# Shaping a minibinder for an AraC effector-binding domain

A glutamate stands out on one helix of this target, an AraC effector-binding domain-containing protein from Bacillaceae. Nearby lie a second glutamate, an arginine, an isoleucine and a tyrosine, so charged and greasy surfaces meet in a small space. The starting binder, 68 residues long, covers this site with its C-terminal tail and touches neighbouring surfaces with its first two helices.

Target sequence: MKMNQVEILERDELKLVGFSVNDSLNHIMNNRTVGKLREELFDRKYEVANRKGEGIYLIQIYPDCQWTPDVPYTHIVAAEVTSYGDLPKGMIKHSVPAGRFAKFVHKGPESEIGDTYDVINEYSLRKFDIEYWKDIYALESPNSQIEIYIPVKQDKNRT

Starting binder: KISALLYYFARKYLKEKGFKDSKEIREKALEMLENPELKKIIEKYADEKMKEYGDNFYNKKFIFREPQ

Here is the predicted structure of the unmutated complex.
């Protein structure tokens, strides 16, 4: 993360088509729950009508209760679309509203992403985050980058 | 099988001990968790850290994400 500054940007609505699962961190880590879903989506990307771009998104939606590694939370593994068409069998749609986000970039292998999350976790408590993967089969490359977006509250009451 | 909590704290423990290479840290962390005596060291470290953070632990301060 650069120079104690966090990049803040406005994002348009993100329209997504893909898979959703509720699962815990412990179960995912030991069973490849998300890894299997992103591989299936990759193999079935051609089924997604109006798909925009080549990358795959992960949306992690955290529960309102206290989170532990055994508490299930929502994972959406999906491709962006310009508009919603007919959904492929087993796929769902999910939209992220337009808004302000803090952007972090994890540089290096995905297996090191915990170091980036340590920084993010000190910066923001959040209801969800967004990851963007350019190529799910290149994520362990030392040159890999994973973009991570955190919603930011608007502070209208400050001068 | 592998606890995400203990794996996270094993890596954190190794960083505090001065290890810097990420691949070495990950490999040694798994090695520590497979050895019952070393695993107890990590369990004690994790317990101390969780007590130090209190309610902040459950507010995602320790979220580690490792897709497999």
């Amino acid at each position: 993360m650069k120079m104690n500054q966090v990049e803040i940007l406005e994002r348009d609505e993100l329209k997504l088509v893909g898979f959703s699962v509720n699962d815990s961190l412990n179960h995912i880590m030991n069973n490849r729950t998300v890894g299997k879903l992103r591989e299936e989506l990759f193999d079935r990307k051609y089924e997604v009508a109006n798909r925009k771009g080549e990358g795959i998104y992960l949306i992690q939606i955290y529960p309102d209760c206290q989170w532990t590694p055994d508490v299930p939370y929502t994972h959406i593994v999906a491709a962006e679309v310009t508009s919603y068409g007919d959904l492929p069998k087993g796929m769902i749609k999910h939209s992220v509203p337009a808004g302000r986000f803090a952007k972090f970039v994890h540089k290096g292998p995905e297996s090191e992403i915990g170091d980036t999350y340590d920084v993010i976790n000190e910066y923001s408590l959040r209801k969800f985050d967004i990851e963007y993967w350019k190529d799910i089969y290149a994520l362990e490359s030392p040159n890999s980058q994973i973009e991570i977006y955190i919603p930011v509250k608007q502070d209208k009451n400050r001068t | 099988k592998i606890s995400a909590l203990l794996y996270y704290f094993a890596r954190k423990y190794l960083k505090e001990k001065g290890f810097k290479d990420s691949k070495e840290i990950r490999e040694k962390a798994l090695e520590m968790l497979e050895n019952p005596e070393l695993k107890k060291i990590i369990e004690k470290y994790a317990d101390e850290k969780m007590k130090e953070y209190g309610d902040n632990f459950y507010n995602k301060k320790f979220i580690f994400r490792e897709p497999q």

All structures and binding outcomes here come from computation, and none has been measured. Each variant is compared with the template, the best design up to that point, and mutations always refer to the binder.

## The tail and the glutamate site

The first variant combines A4V and R65V, and predicted affinity decreases sharply. In the template, the binder's Arg65 forms salt bridges with target Glu110 and Glu131 and lies against Ile113 and Tyr117, while its Ala4 rests on target Leu25. Valine has neither arginine's charge nor its reach, and it is bulkier than alanine. Either change could matter, but the variant has no reliable pose to inspect.

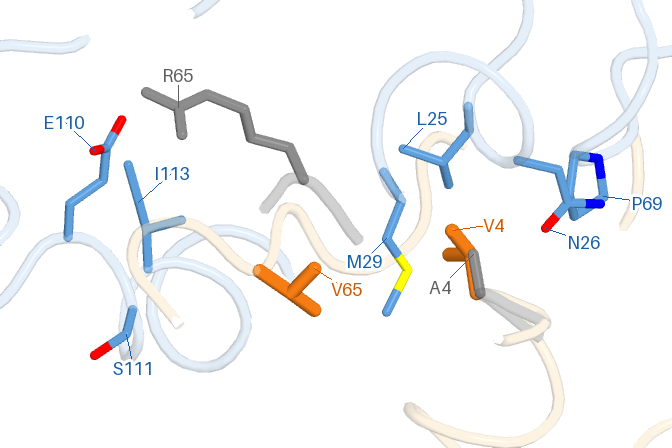
R65V and A4V laid onto the template's pose near target Leu25, Glu110 and Ile113, with old side chains gray, new ones orange and target residues blue. Dashes in these pictures mark polar contacts in a single prediction; the text follows the consensus of the predictions, so the two can differ.

Together, K61R, F64K and Q68R are expected to hurt. Binder position 61 gives up its salt bridge with target Glu122 and gains a hydrogen bond to the backbone of Arg126. The new Lys64 touches target Tyr117, but the new Arg68 sits near target Arg38, where like charges may repel. The binder's Tyr58 also loses its backbone hydrogen bond with target Trp67.

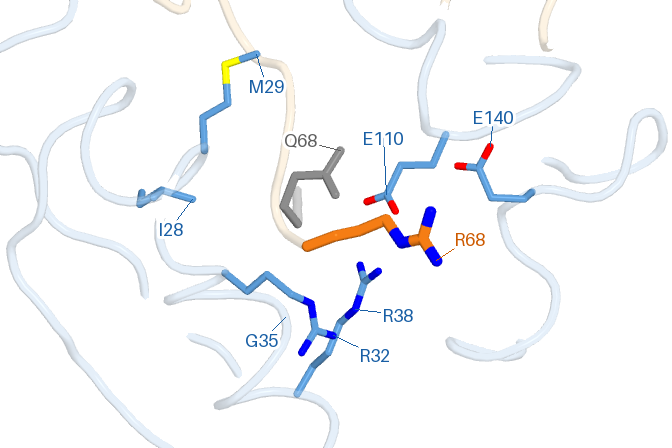
Q68R near target Arg32, Arg38 and Glu110.

With N59V and P67R, predicted affinity decreases. The binder's Pro67 already touches target Glu110, and arginine adds a salt bridge there, but it also presses against positively charged Arg38. Val59 only grazes the target, and binder residues 58, 60 and 61 lose contacts. A new salt bridge evidently does not guarantee a better interface.

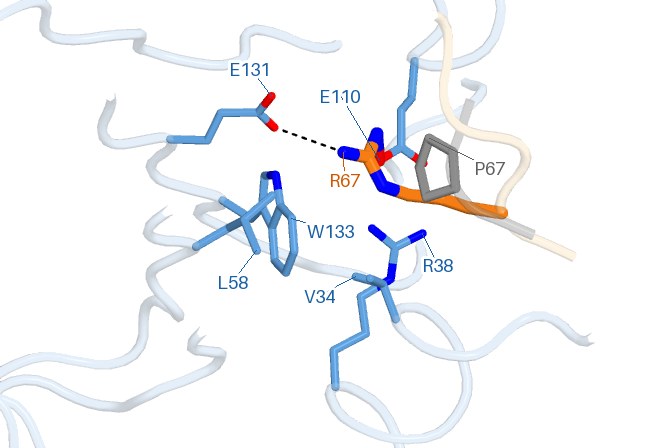
P67R near target Arg38, Glu110 and Glu131.

The combination of Y7E, F57Y and F64V is expected to hurt badly, and its pose is uncertain. The binder's Tyr7 normally covers target Met29, a nonpolar partner poorly suited to glutamate. Phe57 and Phe64 have little or no target contact in the template, which makes Y7E a plausible but unproven cause.

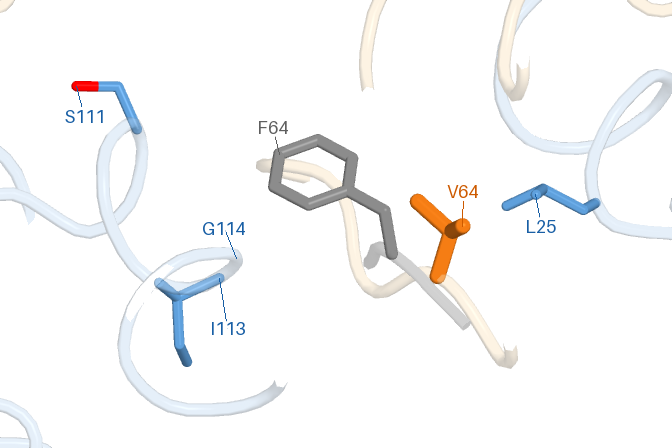
F64V near target Leu25, Ile113 and Gly114.

Pairing F64S with R65S brings a large decrease in predicted affinity. No dependable pose emerges. The binder's Phe64 only brushes target Leu25, so the more obvious loss is Arg65: serine is too short and too polar to replace its packing, and it cannot form salt bridges.

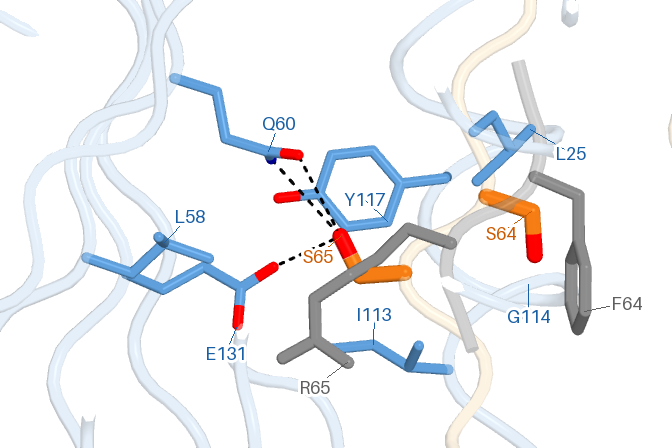
F64S and R65S near target Leu25, Tyr117 and Glu131.

R26L with R65Y is expected to hurt, again without a trustworthy pose. Leucine replaces the binder arginine that leans on target Ser111. At position 65, tyrosine keeps a large side chain but offers the target's glutamates no positive charge, hinting that bulk alone is not enough.

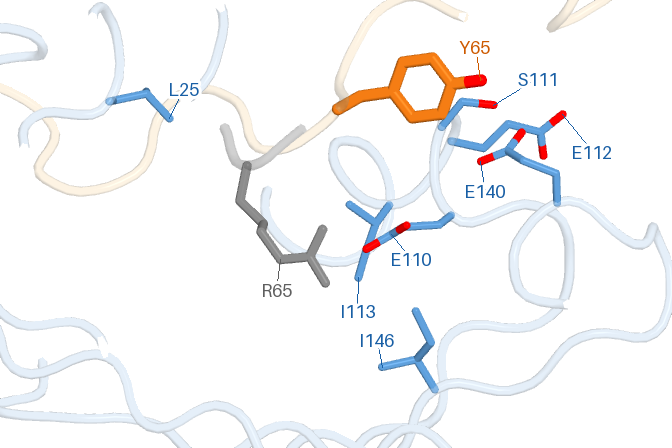
R65Y laid onto the template's pose near target Glu110, Glu112 and Ile113.

## The N-terminus and the aromatic surface

Predicted affinity decreases steeply for I2N, K15F and K60G, and the binder's placement becomes unclear. Each mutation replaces a contacting side chain: the binder's Ile2 lies on target Met29, Lys15 pairs with target Asp115, and Lys60 rests on target Tyr62. Their separate costs cannot be told apart.

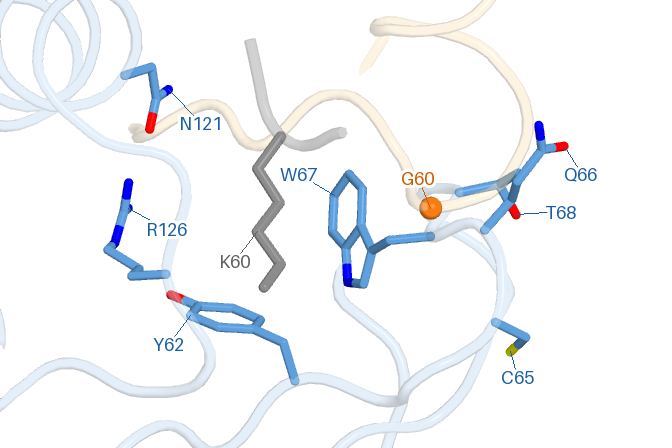
K60G laid onto the template's pose near target Tyr62, Trp67 and Arg126.

The next variant carries F62W and E66L, and predicted affinity increases. Contacts at the mutated positions explain little. The binder's Trp62 skims target Trp67, Asp118 and Glu122, where phenylalanine skimmed Asn121, and Leu66 touches target Met29 as lightly as glutamate did, although it is a better chemical match. Elsewhere, some contacts disappear, while binder Arg11 gains a hydrogen bond to the backbone of target Ser111 and binder Gln68 pairs its backbone with target Val34. Both mutations enter the template.

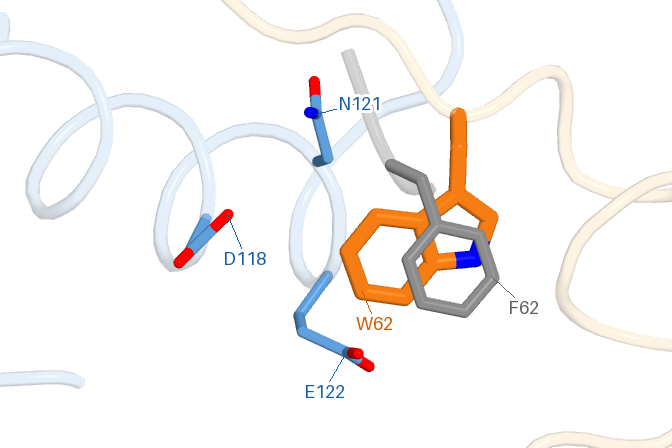
F62W near target Asp118, Asn121 and Glu122.

S3N and A4I together are expected to hurt. The binder's Ala4 fits against target Leu25 and Asn26, with a backbone hydrogen bond to the latter, whereas neither new residue keeps steady contact. The pose shifts, and binder Ile2 and Tyr7 leave target Met29 as the first helix gains contacts around target Glu112. As with valine earlier, a branched side chain may be too large for position 4.

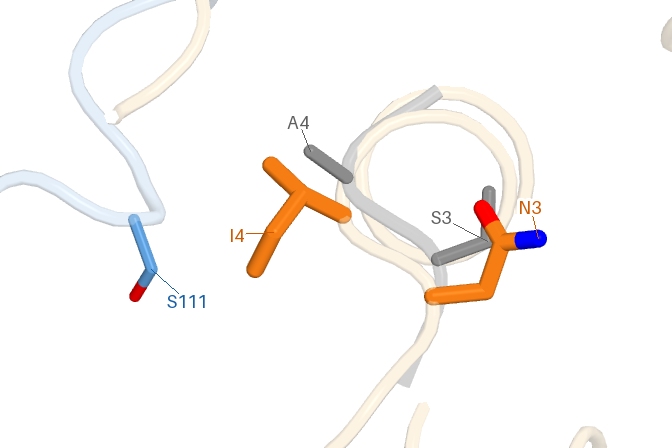
S3N and A4I near target Ser111, with the old binder laid onto the new pose.

## Two helices and the middle of the tail

A variant with S22A, I63V and R65K shows a large decrease in predicted affinity and no reliable pose. These mutations look conservative, yet alanine removes the hydroxyl from binder Ser22, which hydrogen-bonds to target Ser111, and valine shortens a side chain lying on target Tyr62. Lysine keeps the charge at position 65 but lacks arginine's broad, flat guanidinium group, which may be needed to engage both glutamates.

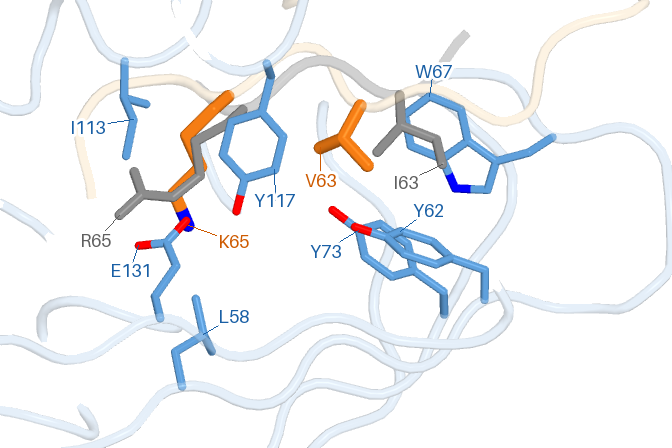
R65K and I63V near target Tyr62, Tyr117 and Glu131.

For Y7L with S22W, predicted affinity decreases. The binder's Leu7 still meets target Met29. Trp22 keeps contact with target Pro109 and Glu112 and reaches Glu140, but loses serine's hydrogen bond to Ser111. Farther away, binder Gln68 loses its backbone pairing with target Thr33 and Val34, so the extra bulk may unsettle the fit.

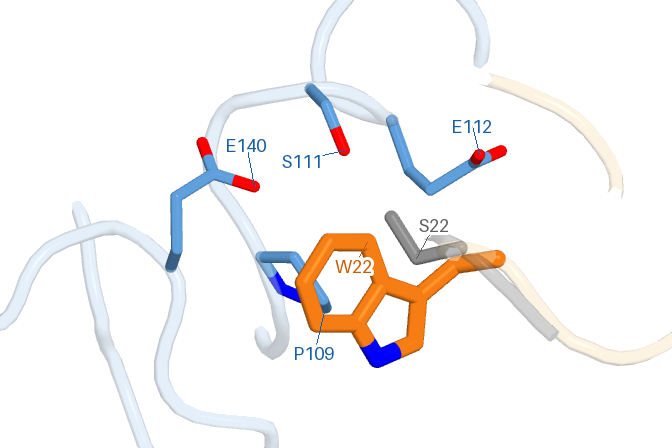
S22W near target Pro109, Ser111, Glu112 and Glu140.

K1Y, S3D and F64P are expected to help, and all three join the template. The binder's Tyr1 settles against target Asn30, which lysine hardly reached, while Asp3 remains marginal. Pro64 keeps the contacts with target Leu25 and Trp67 that Phe64 has acquired by this stage, though not the one with Pro69. That target residue now meets binder Leu5, and binder Ile63 reaches target Tyr73. Proline may hold the tail in a useful shape, but its contribution is not isolated.

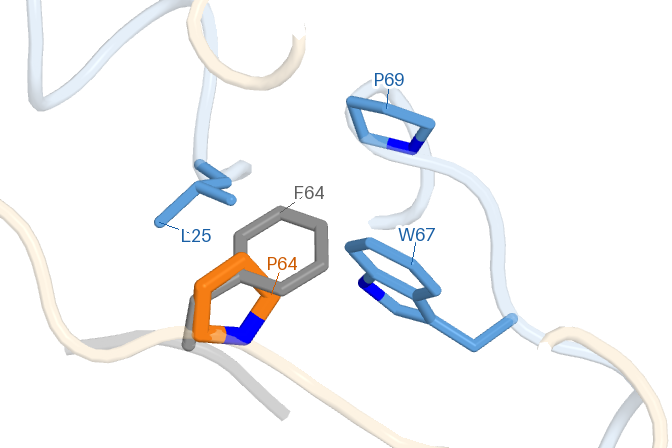
F64P near target Leu25, Trp67 and Pro69.

Adding M50K and K61F increases predicted affinity, so both are carried forward. Binder position 50 makes no steady target contact with either side chain. Lys61 has none in this template either, and phenylalanine only grazes target Trp67. Any benefit is probably indirect: the binder's Tyr58 gains packing against target Trp67, and its Trp62 against both Tyr62 and Trp67 of the target.

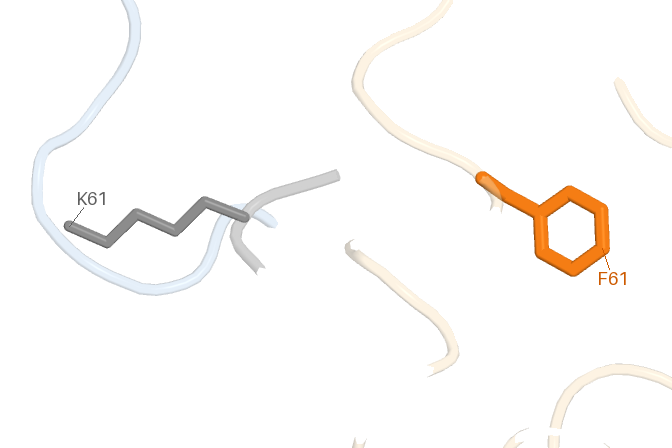
K61F with the old binder laid onto the new pose, and no target residue close enough to be drawn.

## The tail from the aromatic surface to Met29

W62M, I63P and Q68R are jointly expected to hurt. The binder's Met62 reaches target Arg126 but loses tryptophan's contact with target Trp67. Pro63 loses isoleucine's contact with target Leu25 and the backbone hydrogen bond to Asn121, which fits proline's lack of an amide hydrogen. Arg68 preserves the backbone pairing with the target and adds a hydrogen bond to its Gln60, suggesting that the cost lies at positions 62 and 63.

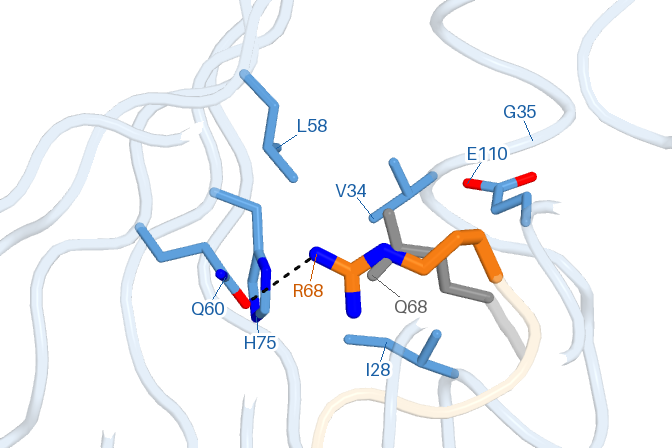
Q68R near target Val34, Gly35 and Gln60.

With P64A and R65V, predicted affinity decreases greatly and the pose shifts. The binder's Val65 merely brushes target Leu25, having lost all of arginine's salt bridges and packing. Ala64 moves from target Leu25 and Trp67 to Tyr117, and binder Tyr58 and Ile63 lose contacts with target Trp67. The tail appears to have lost an anchor.

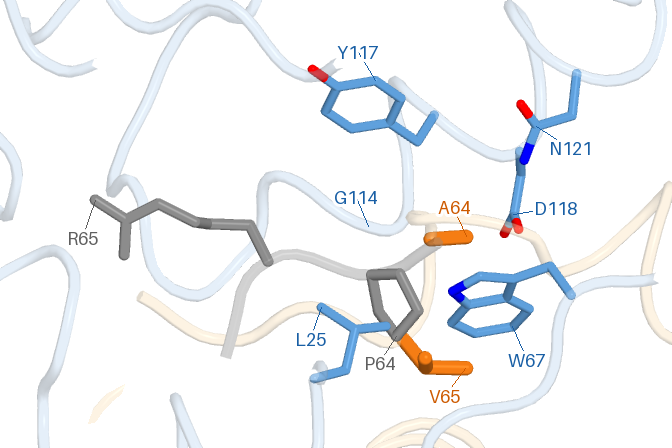
R65V and P64A near target Leu25, Trp67 and Tyr117, with the old binder laid onto the new pose.

R65K combined with P67L is expected to hurt severely. The binder's Lys65 keeps the salt bridge to target Glu110, but loses the one to Glu131 and the packing against Ile113 and Tyr117. Leu67 touches target Met29 more lightly than proline does. Positive charge alone seems insufficient at position 65.

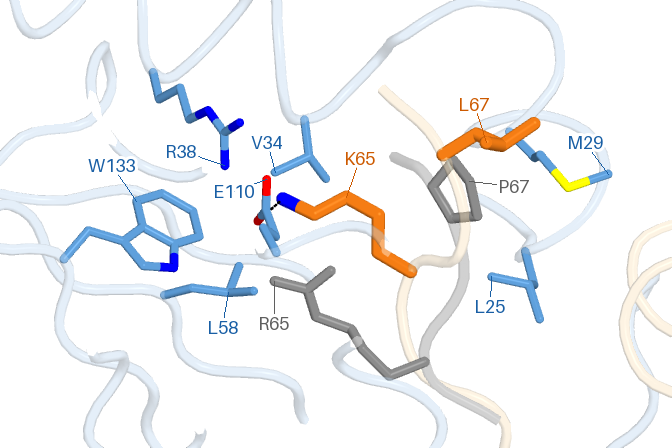
R65K and P67L near target Met29, Arg38 and Glu110.

When P67L is combined with I41K and A46L, predicted affinity increases, and all three are kept. The binder's Leu67 lies against target Met29, as proline did, while positions 41 and 46 in its third helix have no steady target contact before or after. Binder Asn59 gains a hydrogen bond to target Gln66, and Pro64 gains contacts with target Tyr62 and Tyr73, although Ala4 and Tyr58 lose some. These shifts do not single out a cause. Still, leucine is tolerated here, which points to R65K as the likely problem in the previous variant.

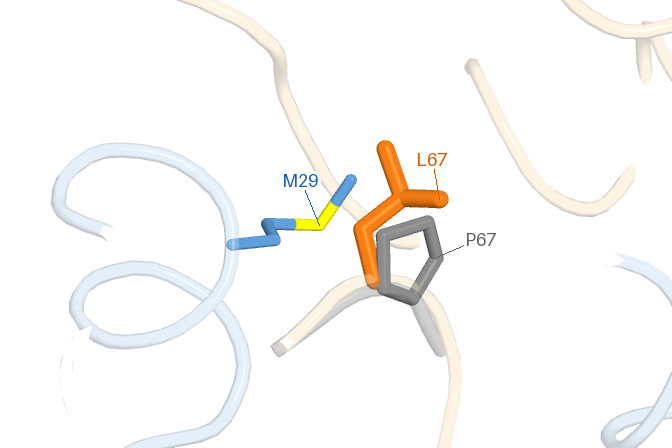
P67L beside target Met29.

## What the target wants

The best design carries K1Y, S3D, I41K, A46L, M50K, K61F, F62W, F64P, E66L and P67L. Its predicted affinity is far higher than that of the starting binder, and its interface is modelled with confidence.

Final binder: YIDALLYYFARKYLKEKGFKDSKEIREKALEMLENPELKKKIEKYLDEKKKEYGDNFYNKFWIPRLLQ

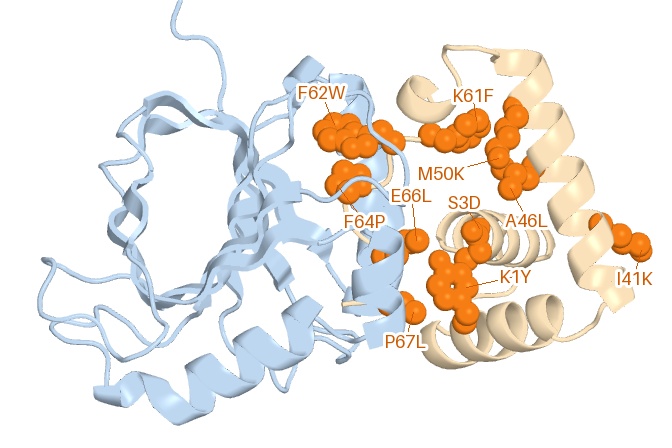
The whole final complex, with the target pale blue, the binder pale orange and the side chains that differ from the start as orange spheres.

The predictions most consistently favor arginine at binder position 65, bridging target Glu110 and Glu131 while lying along Ile113 and Tyr117. Every variant that replaces it, even with lysine, has lower predicted affinity, although each also carries other mutations.

Around that anchor, they favor a largely nonpolar tail. The binder's Tyr58, Trp62, Ile63 and Pro64 cover the aromatic surface formed by target Tyr62, Trp67 and Tyr117. Its Leu66 and Leu67 join Ile2 and Tyr7 around target Met29, and Gln68 pairs its backbone with target residues 33 to 35.

On the binder's helices, the modelled interface favors a small residue at position 4, a small hydrogen-bonding one at 22, and positive charges at 11, 12 and 15 facing target Glu112, Asp115 and Asp118. It argues against added bulk at binder positions 4 and 22, polar residues facing target Met29 at positions 2 and 7, proline at 63, and extra positive charge near target Arg38. Because the mutations come in groups, each of these preferences remains an inference.